The surface covered by this binder was mostly β-strand, with hydrophobic side chains lying among polar and charged ones, bordered by a stretch of helix and by loops carrying acidic residues. It belonged to a DUF177 domain-containing protein from Nitratifractor sp., and the binder was a nanobody. All structures and binding outcomes here were computational predictions, and none came from an experiment.

Target sequence, possibly a single domain of the protein: MTVGFSKVKHTPTELNFSKGAVSIIGTLVKEGRDCAKMLSTFKADVDVICSRCGKEYLKHVEYPLELILSDGRYNNSDEIDVIEFFDGKIDITYISESEIASIQEDYNFCEDCALTEEVLEVEL

Starting nanobody: QVQLQESGGGLVQAGGSLRLSCAVSGIIFSRFVMYWYRQAPGKQRELVAIIGRLGSTYYADSAKGRFTISRDNTKNTVYLQMDNLKPEDTAVYYCNAMNKFGNYWGQGTQVTVSS

Computed backbone of the complex, before any changes:
Amino acid sequence: MTVGFSKVKHTPTELNFSKGAVSIIGTLVKEGRDCAKMLSTFKADVDVICSRCGKEYLKHVEYPLELILSDGRYNNSDEIDVIEFFDGKIDITYISESEIASIQEDYNFCEDCALTEEVLEVEL
Amino acid sequence: QVQLQESGGGLVQAGGSLRLSCAVSGIIFSRFVMYWYRQAPGKQRELVAIIGRLGSTYYADSAKGRFTISRDNTKNTVYLQMDNLKPEDTAVYYCNAMNKFGNYWGQGTQVTVSS
């Protein structure tokens, strides 16, 4: 699913993406000529591997996903939640896949391992 | 320890205004999306407003045009300005801070709107 930058308005535009157990629901708002701000809720069931025992399990996540989406190169180096697109389109499927990959790369602990010791979550 | 502490609730007549505040400590406030929820007696908790880290806002239909959410990252505080209050706005109002890594709730503040 893609959304053209030209279709994003300076007032909130609804965003409703769903693919299997993955959803991104929220708004896009155009900022300046070349950017959109996404304020959304990311919800997914993600196949992960326990970092302690190696068991495969399904992790449910639900949290806000807020991004700057740039039509072309983004020149403000102070922002870390920026995704650049170079074909005039916001690729929502790519965003969802990137977020799933990030979850799979984090420390994940299955129910059994979480019960036997304290789970550490590192804040970046 | 993470603390979210709401204030500014109270009794007000219909048509009046209140400003709620939620002071936050123990987290890096600027990394969180902030929410206001409310719960009236015997009802499910409902979303009122959202403010993102980058300033984007969302309002539930019941709040649009009457309520304004804002944040001050230098004071680690989120606000809810409530204007033209109605008896239906009577509820406990809760502050919530959430990101990918954490989800924290305040204890709530009572807002009572008399007719």

Numbering ran sequentially along each chain, without an antibody scheme. At the start, V33 in CDR1 rested on target P64. In CDR2, R53, L54 and S56 lay across target K37, L39, E66 and I68, while in CDR3, M98 and K100 met target Y63, with K100 also reaching the helix. Each variant was compared with its parent, the best design up to that point.

The first mutation was R53→T. The arginine had packed and hydrogen-bonded against target E66 and formed salt bridges with target E66 and D81. The variant was predicted to bind more tightly and became the parent. Threonine gave up both salt bridges but still packed and hydrogen-bonded with E66, which gained a contact with binder V33 and lost those with binder L54. A short polar side chain may have fitted this strand more easily than a long, flexible one.

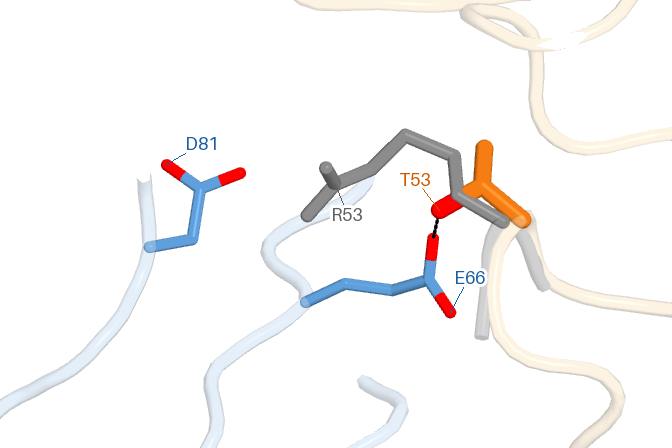
R53→T near target E66 and D81, with the old side chain in gray, the new one in orange and target residues in blue. Here and below, any dashes link polar atoms that lie close in one sampled model; the description keeps to bonds found in a majority of the models.

The next variant combined M98→F, N99→M and K100→F. M98 had rested on target P64, N99 had grazed target Y63 and P64, and K100 had lain against Y63 while bonding to target E99 and S102. Set against the parent, its predicted binding was far inferior, and no reliable pose emerged. Phenylalanine could not replace the lysine's salt bridge or hydrogen bond, a plausible cost, although the three mutations were not separated.

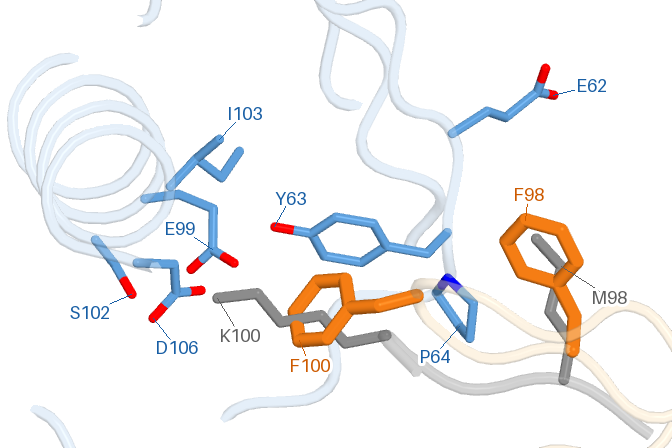
K100→F and M98→F laid onto the parent's pose, near target Y63, P64, E99 and S102.

V33→G, Y35→F and L54→I came together. V33 had contacted target P64 and E66, Y35 had just reached P64, and L54 had lain against target K37 and I68, with a backbone hydrogen bond to K37. Computed affinity fell sharply relative to the parent, and the binder could not be placed with confidence. Removing the valine side chain and reshaping the leucine may both have loosened the packing.

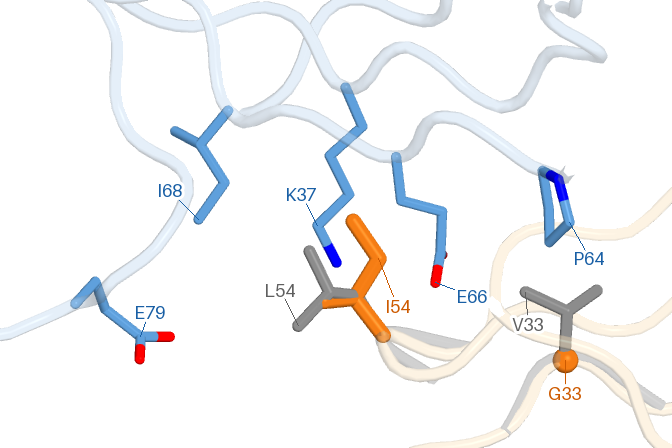
L54→I and V33→G laid onto the parent's pose, near target K37, P64, E66 and I68.

S30→R changed a CDR1 serine that had no persistent contact with the target. It gave a predicted affinity that was roughly conserved, and the parent was retained. The arginine found no regular partner either, suggesting that the position lay outside the working interface.

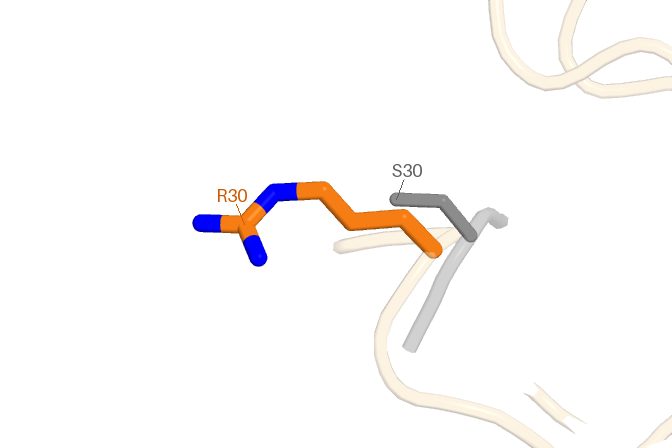
S30→R, with no target residue near enough to be drawn.

G52→S was paired with T53→R, a return to the original arginine. G52 had lightly touched target L39 and E66, and T53 had hydrogen-bonded to E66. The pair greatly impaired predicted binding and left no dependable pose. Because the starting design had docked with arginine at 53, suspicion fell mainly on the serine, which may have lacked room.

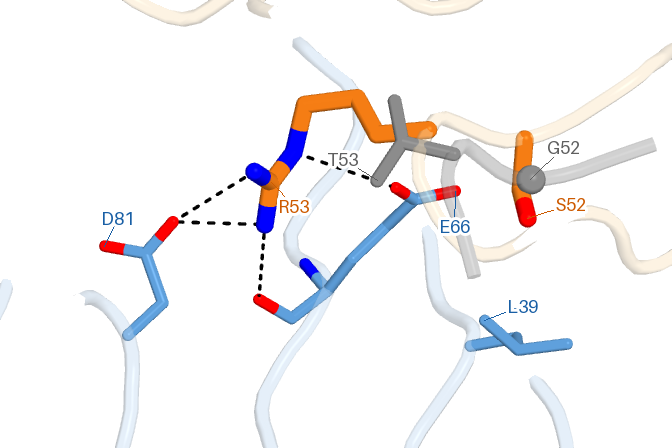
T53→R and G52→S beside target L39, E66 and D81.

G52→P altered the same glycine alone, at its glancing contact with target L39 and E66. This mutation greatly weakened the modelled interaction, and the binder's placement became uncertain. Proline added bulk and restricted the backbone, so the result fitted the idea that CDR2 needed either glycine's small size or its conformational freedom here.

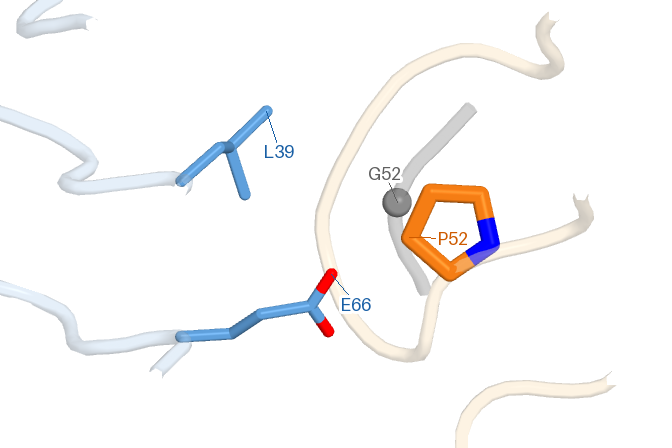
G52→P beside target L39 and E66.

Y35→E replaced the tyrosine that skimmed target P64. The variant was predicted to bind far more loosely, with no convincing pose. So light a contact did not explain so large a loss, though a carboxylate may have been poorly accommodated where an aromatic ring had been.

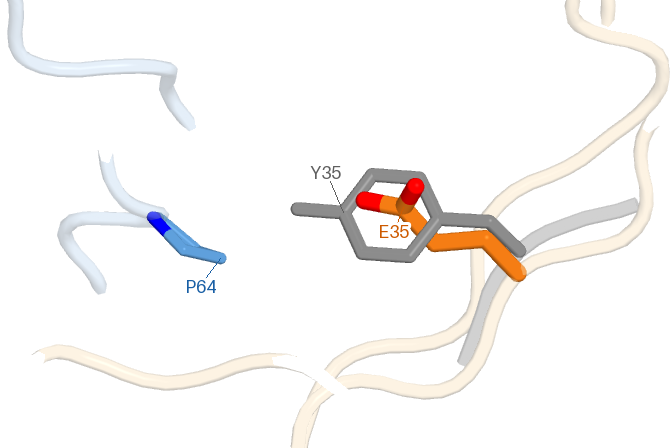
Y35→E next to target P64.

V33→M lengthened the side chain that sat against target P64 and E66. Compared with the parent, its computed binding was far poorer, and no trustworthy complex was obtained. Methionine was probably too long for a space that suited a compact, branched valine.

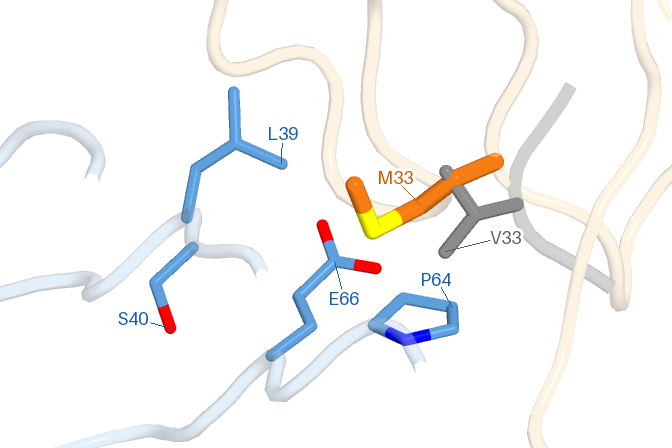
V33→M among target L39, S40, P64 and E66.

Another variant carried L54→V, T57→G and N99→L. L54 had engaged target K37 and I68, whereas T57 had only brushed target L39, and N99 target Y63 and P64. Predicted affinity decreased steeply, and the pose was unresolved. Shorter reach at 54 or a floppier backbone at 57 could have contributed. Both replacements of L54 had been β-branched, but neither had been made alone.

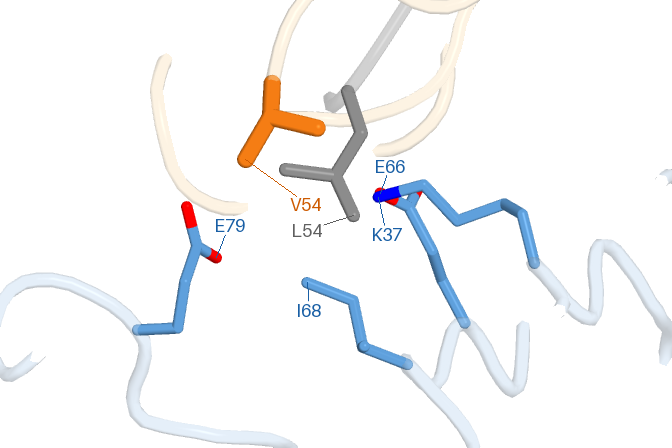
L54→V near target K37, E66, I68 and E79.

S56→R and Y58→G changed a serine that leaned on target L39 and a tyrosine in marginal contact with target T27 and L39. Together they gave a predicted affinity that was severely compromised, without a well-defined pose. Crowding by the arginine and loss of the aromatic ring were both possible causes.

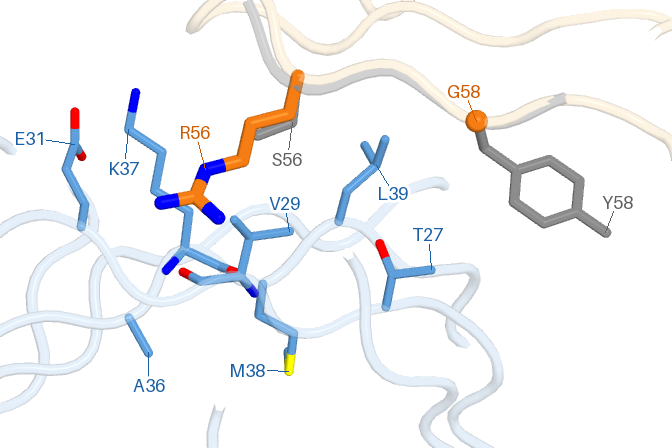
S56→R and Y58→G laid onto the parent's pose, near target T27, V29, K37 and L39.

N99→T and F101→Y both lay in CDR3, where N99 had grazed target Y63 and P64 and F101 had made no lasting contact. The pair improved predicted binding and was carried forward with T53. T99 remained peripheral, but Y101 packed against target D106 and hydrogen-bonded to it. Elsewhere, binder Y35 gained a hydrogen bond to target T41, binder L54 recovered its backbone bond to target E66, and binder V33 traded E66 for target L39. The new hydroxyl at 101 was a natural partner for aspartate, although the gain could also have come from T99 or from the broader settling of the interface.

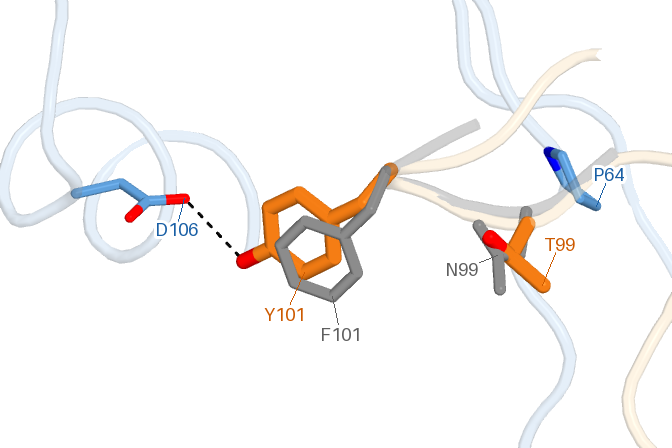
F101→Y and N99→T with target P64 and D106.

S30→R was then made in this new parent, where the serine still lacked a stable partner. It left the modelled interaction about as strong as before and was not kept. This time the arginine formed a salt bridge with target E79. An exposed ion pair at the rim may have repaid little more than the cost of shedding water and ordering the side chain.

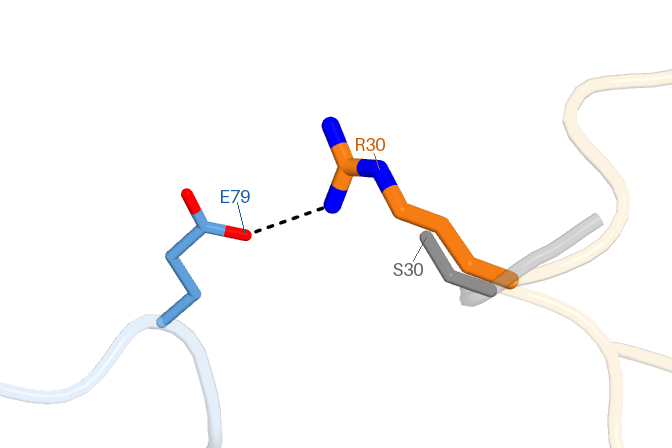
S30→R beside target E79.

Y35→H, K100→I and Y101→V changed three residues with polar contacts: Y35 to target T41, K100 to target E99 and S102, and Y101 to target D106. The variant was expected to bind much more loosely, and it could not be docked reliably. Isoleucine and valine offered neither charge nor side-chain hydrogen bonds to the acidic patch, a likely problem, though the histidine's share was unknown.

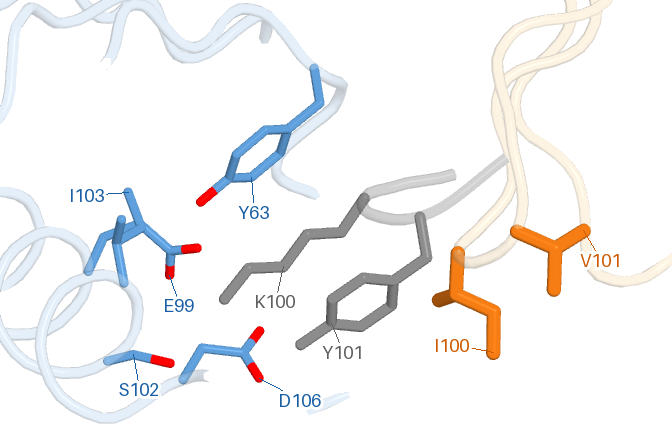
K100→I and Y101→V laid onto the parent's pose, near target Y63, E99, S102 and D106.

G52→K and T53→L replaced the glycine lying close to target L39 and E66 and the threonine hydrogen-bonded to E66. Against the parent, predicted binding proved far inferior, with no credible pose. Every substitution of G52 had now accompanied a large loss, consistent with a tight site, and leucine also removed the hydroxyl at 53.

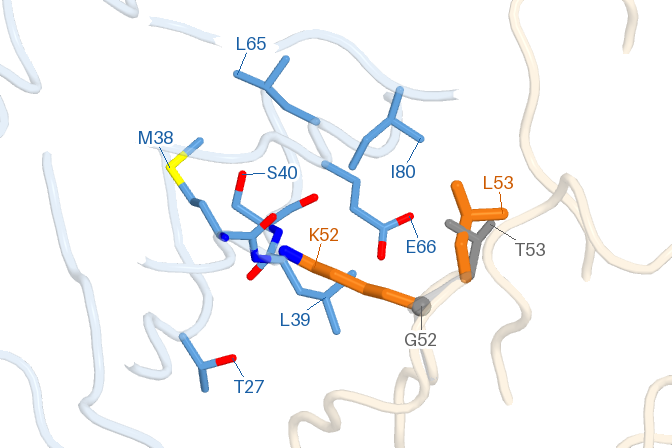
G52→K and T53→L laid onto the parent's pose, near target L39, S40, E66 and I80.

S56→T, K100→R and G102→D were introduced together. S56 had contacted target L39, K100 had engaged target Y63, E99 and S102, and G102 had no consistent partner. Computed affinity increased, and this variant became the parent. R100 preserved the lysine's contacts and added a salt bridge to target D106. T56 touched target T27 as well as L39, while binder Y58 lost its packing against T27, and binder D102 stayed unengaged. The broad guanidinium group probably suited the paired acids, and threonine's methyl may have filled space over the strands, but no mutation could be credited alone.

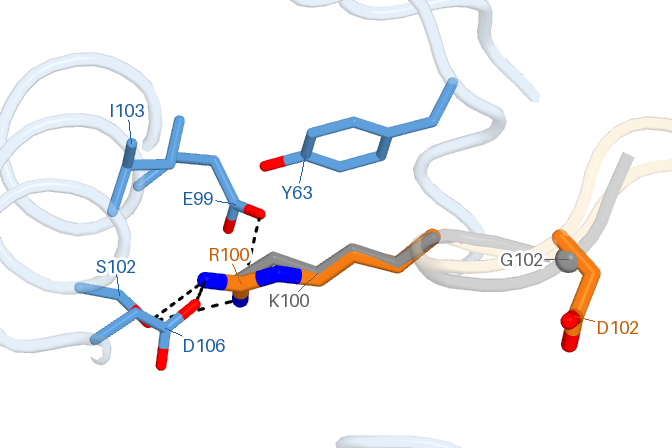
K100→R and G102→D with target Y63, E99, S102, I103 and D106.

T53→L, Y101→R and D102→L followed. T53 had hydrogen-bonded to target E66, Y101 by now only brushed target D106, and D102 had no regular contact. The combination gave a predicted affinity that was badly compromised, and the binder shifted. L53 lay against target E97, R101 formed a salt bridge with D106, and L102 grazed target E105. Meanwhile binder V33, M98 and R100 lost their respective contacts with target L39, Y63 and S102. Removing the threonine may have helped release CDR2 from its strand, and the new salt bridge evidently did not compensate.

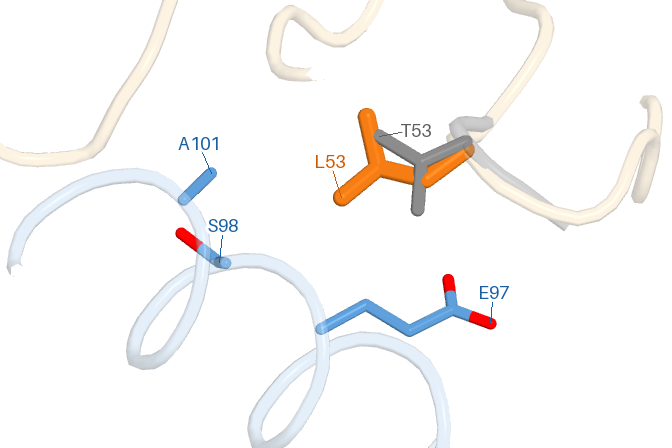
T53→L with the parent laid onto the variant's pose, near target E97, S98 and A101.

Y35→Q replaced the tyrosine that hydrogen-bonded to target T41. It impaired predicted binding, so the parent stood. Glutamine made no sustained contact, although binder R100 picked up packing against target I103. Together with the glutamate result, this suggested that the position needed tyrosine's reach and ring, and that polarity alone was insufficient.

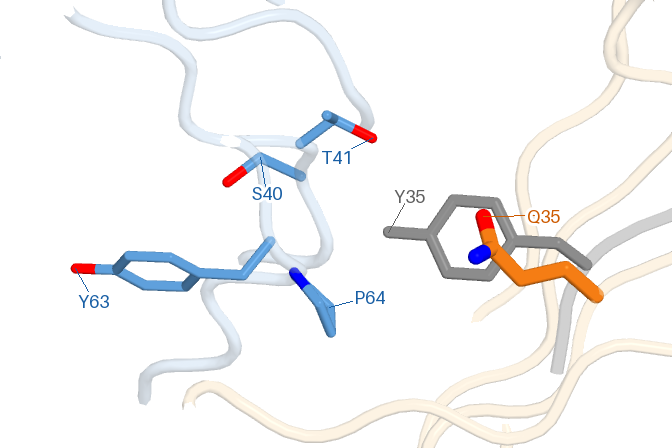
Y35→Q near target S40, T41, Y63 and P64.

The best design overall therefore carried R53→T, S56→T, N99→T, K100→R, F101→Y and G102→D. It was predicted to bind far better than the starting nanobody, and its interface was modelled with confidence.

Final sequence: QVQLQESGGGLVQAGGSLRLSCAVSGIIFSRFVMYWYRQAPGKQRELVAIIGTLGTTYYADSAKGRFTISRDNTKNTVYLQMDNLKPEDTAVYYCNAMTRYDNYWGQGTQVTVSS

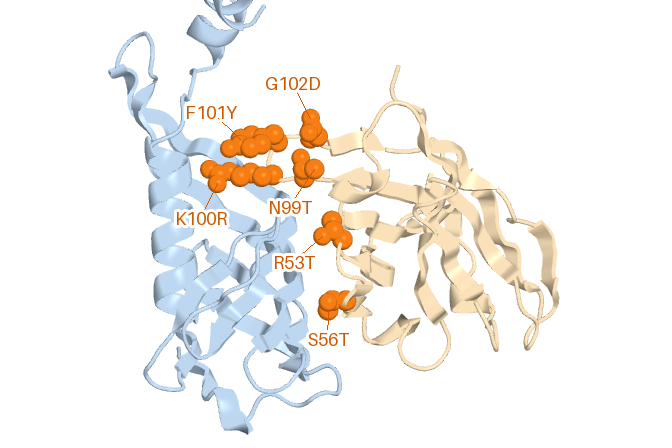
The whole final complex, with the target in pale blue, the binder in pale orange and side chains that differ from the start as orange spheres.

Over the target's strands, the predictions favored a close fit made by small or moderately sized side chains. That meant valine at binder position 33 against target L39 and P64, glycine at 52, and threonine at 53 hydrogen-bonding to target E66. Binder L54 covered target K37, I68 and I80 and made backbone hydrogen bonds to K37 and E66, while binder I50 and T56 joined the packing around L39. Tyrosine was preferred at 35, where it reached target T41. Binder Y58 lay on target E14, I25 and G26, and binder M98 on target Y63 and P64, though neither was varied alone.

At the helix and its neighboring acidic loop, the predictions favored designs with a long, positive side chain at binder position 100, where arginine linked target E99, S102 and D106. They disfavored replacing G52, lengthening V33 or exchanging Y35 for a flexible polar residue, as well as combinations that put hydrophobic residues at 53 or 100. Extra salt bridges were no guarantee of predicted gain: one at position 30 made little difference, and position 53 did better with a compact hydrogen-bonding side chain than with a charged one.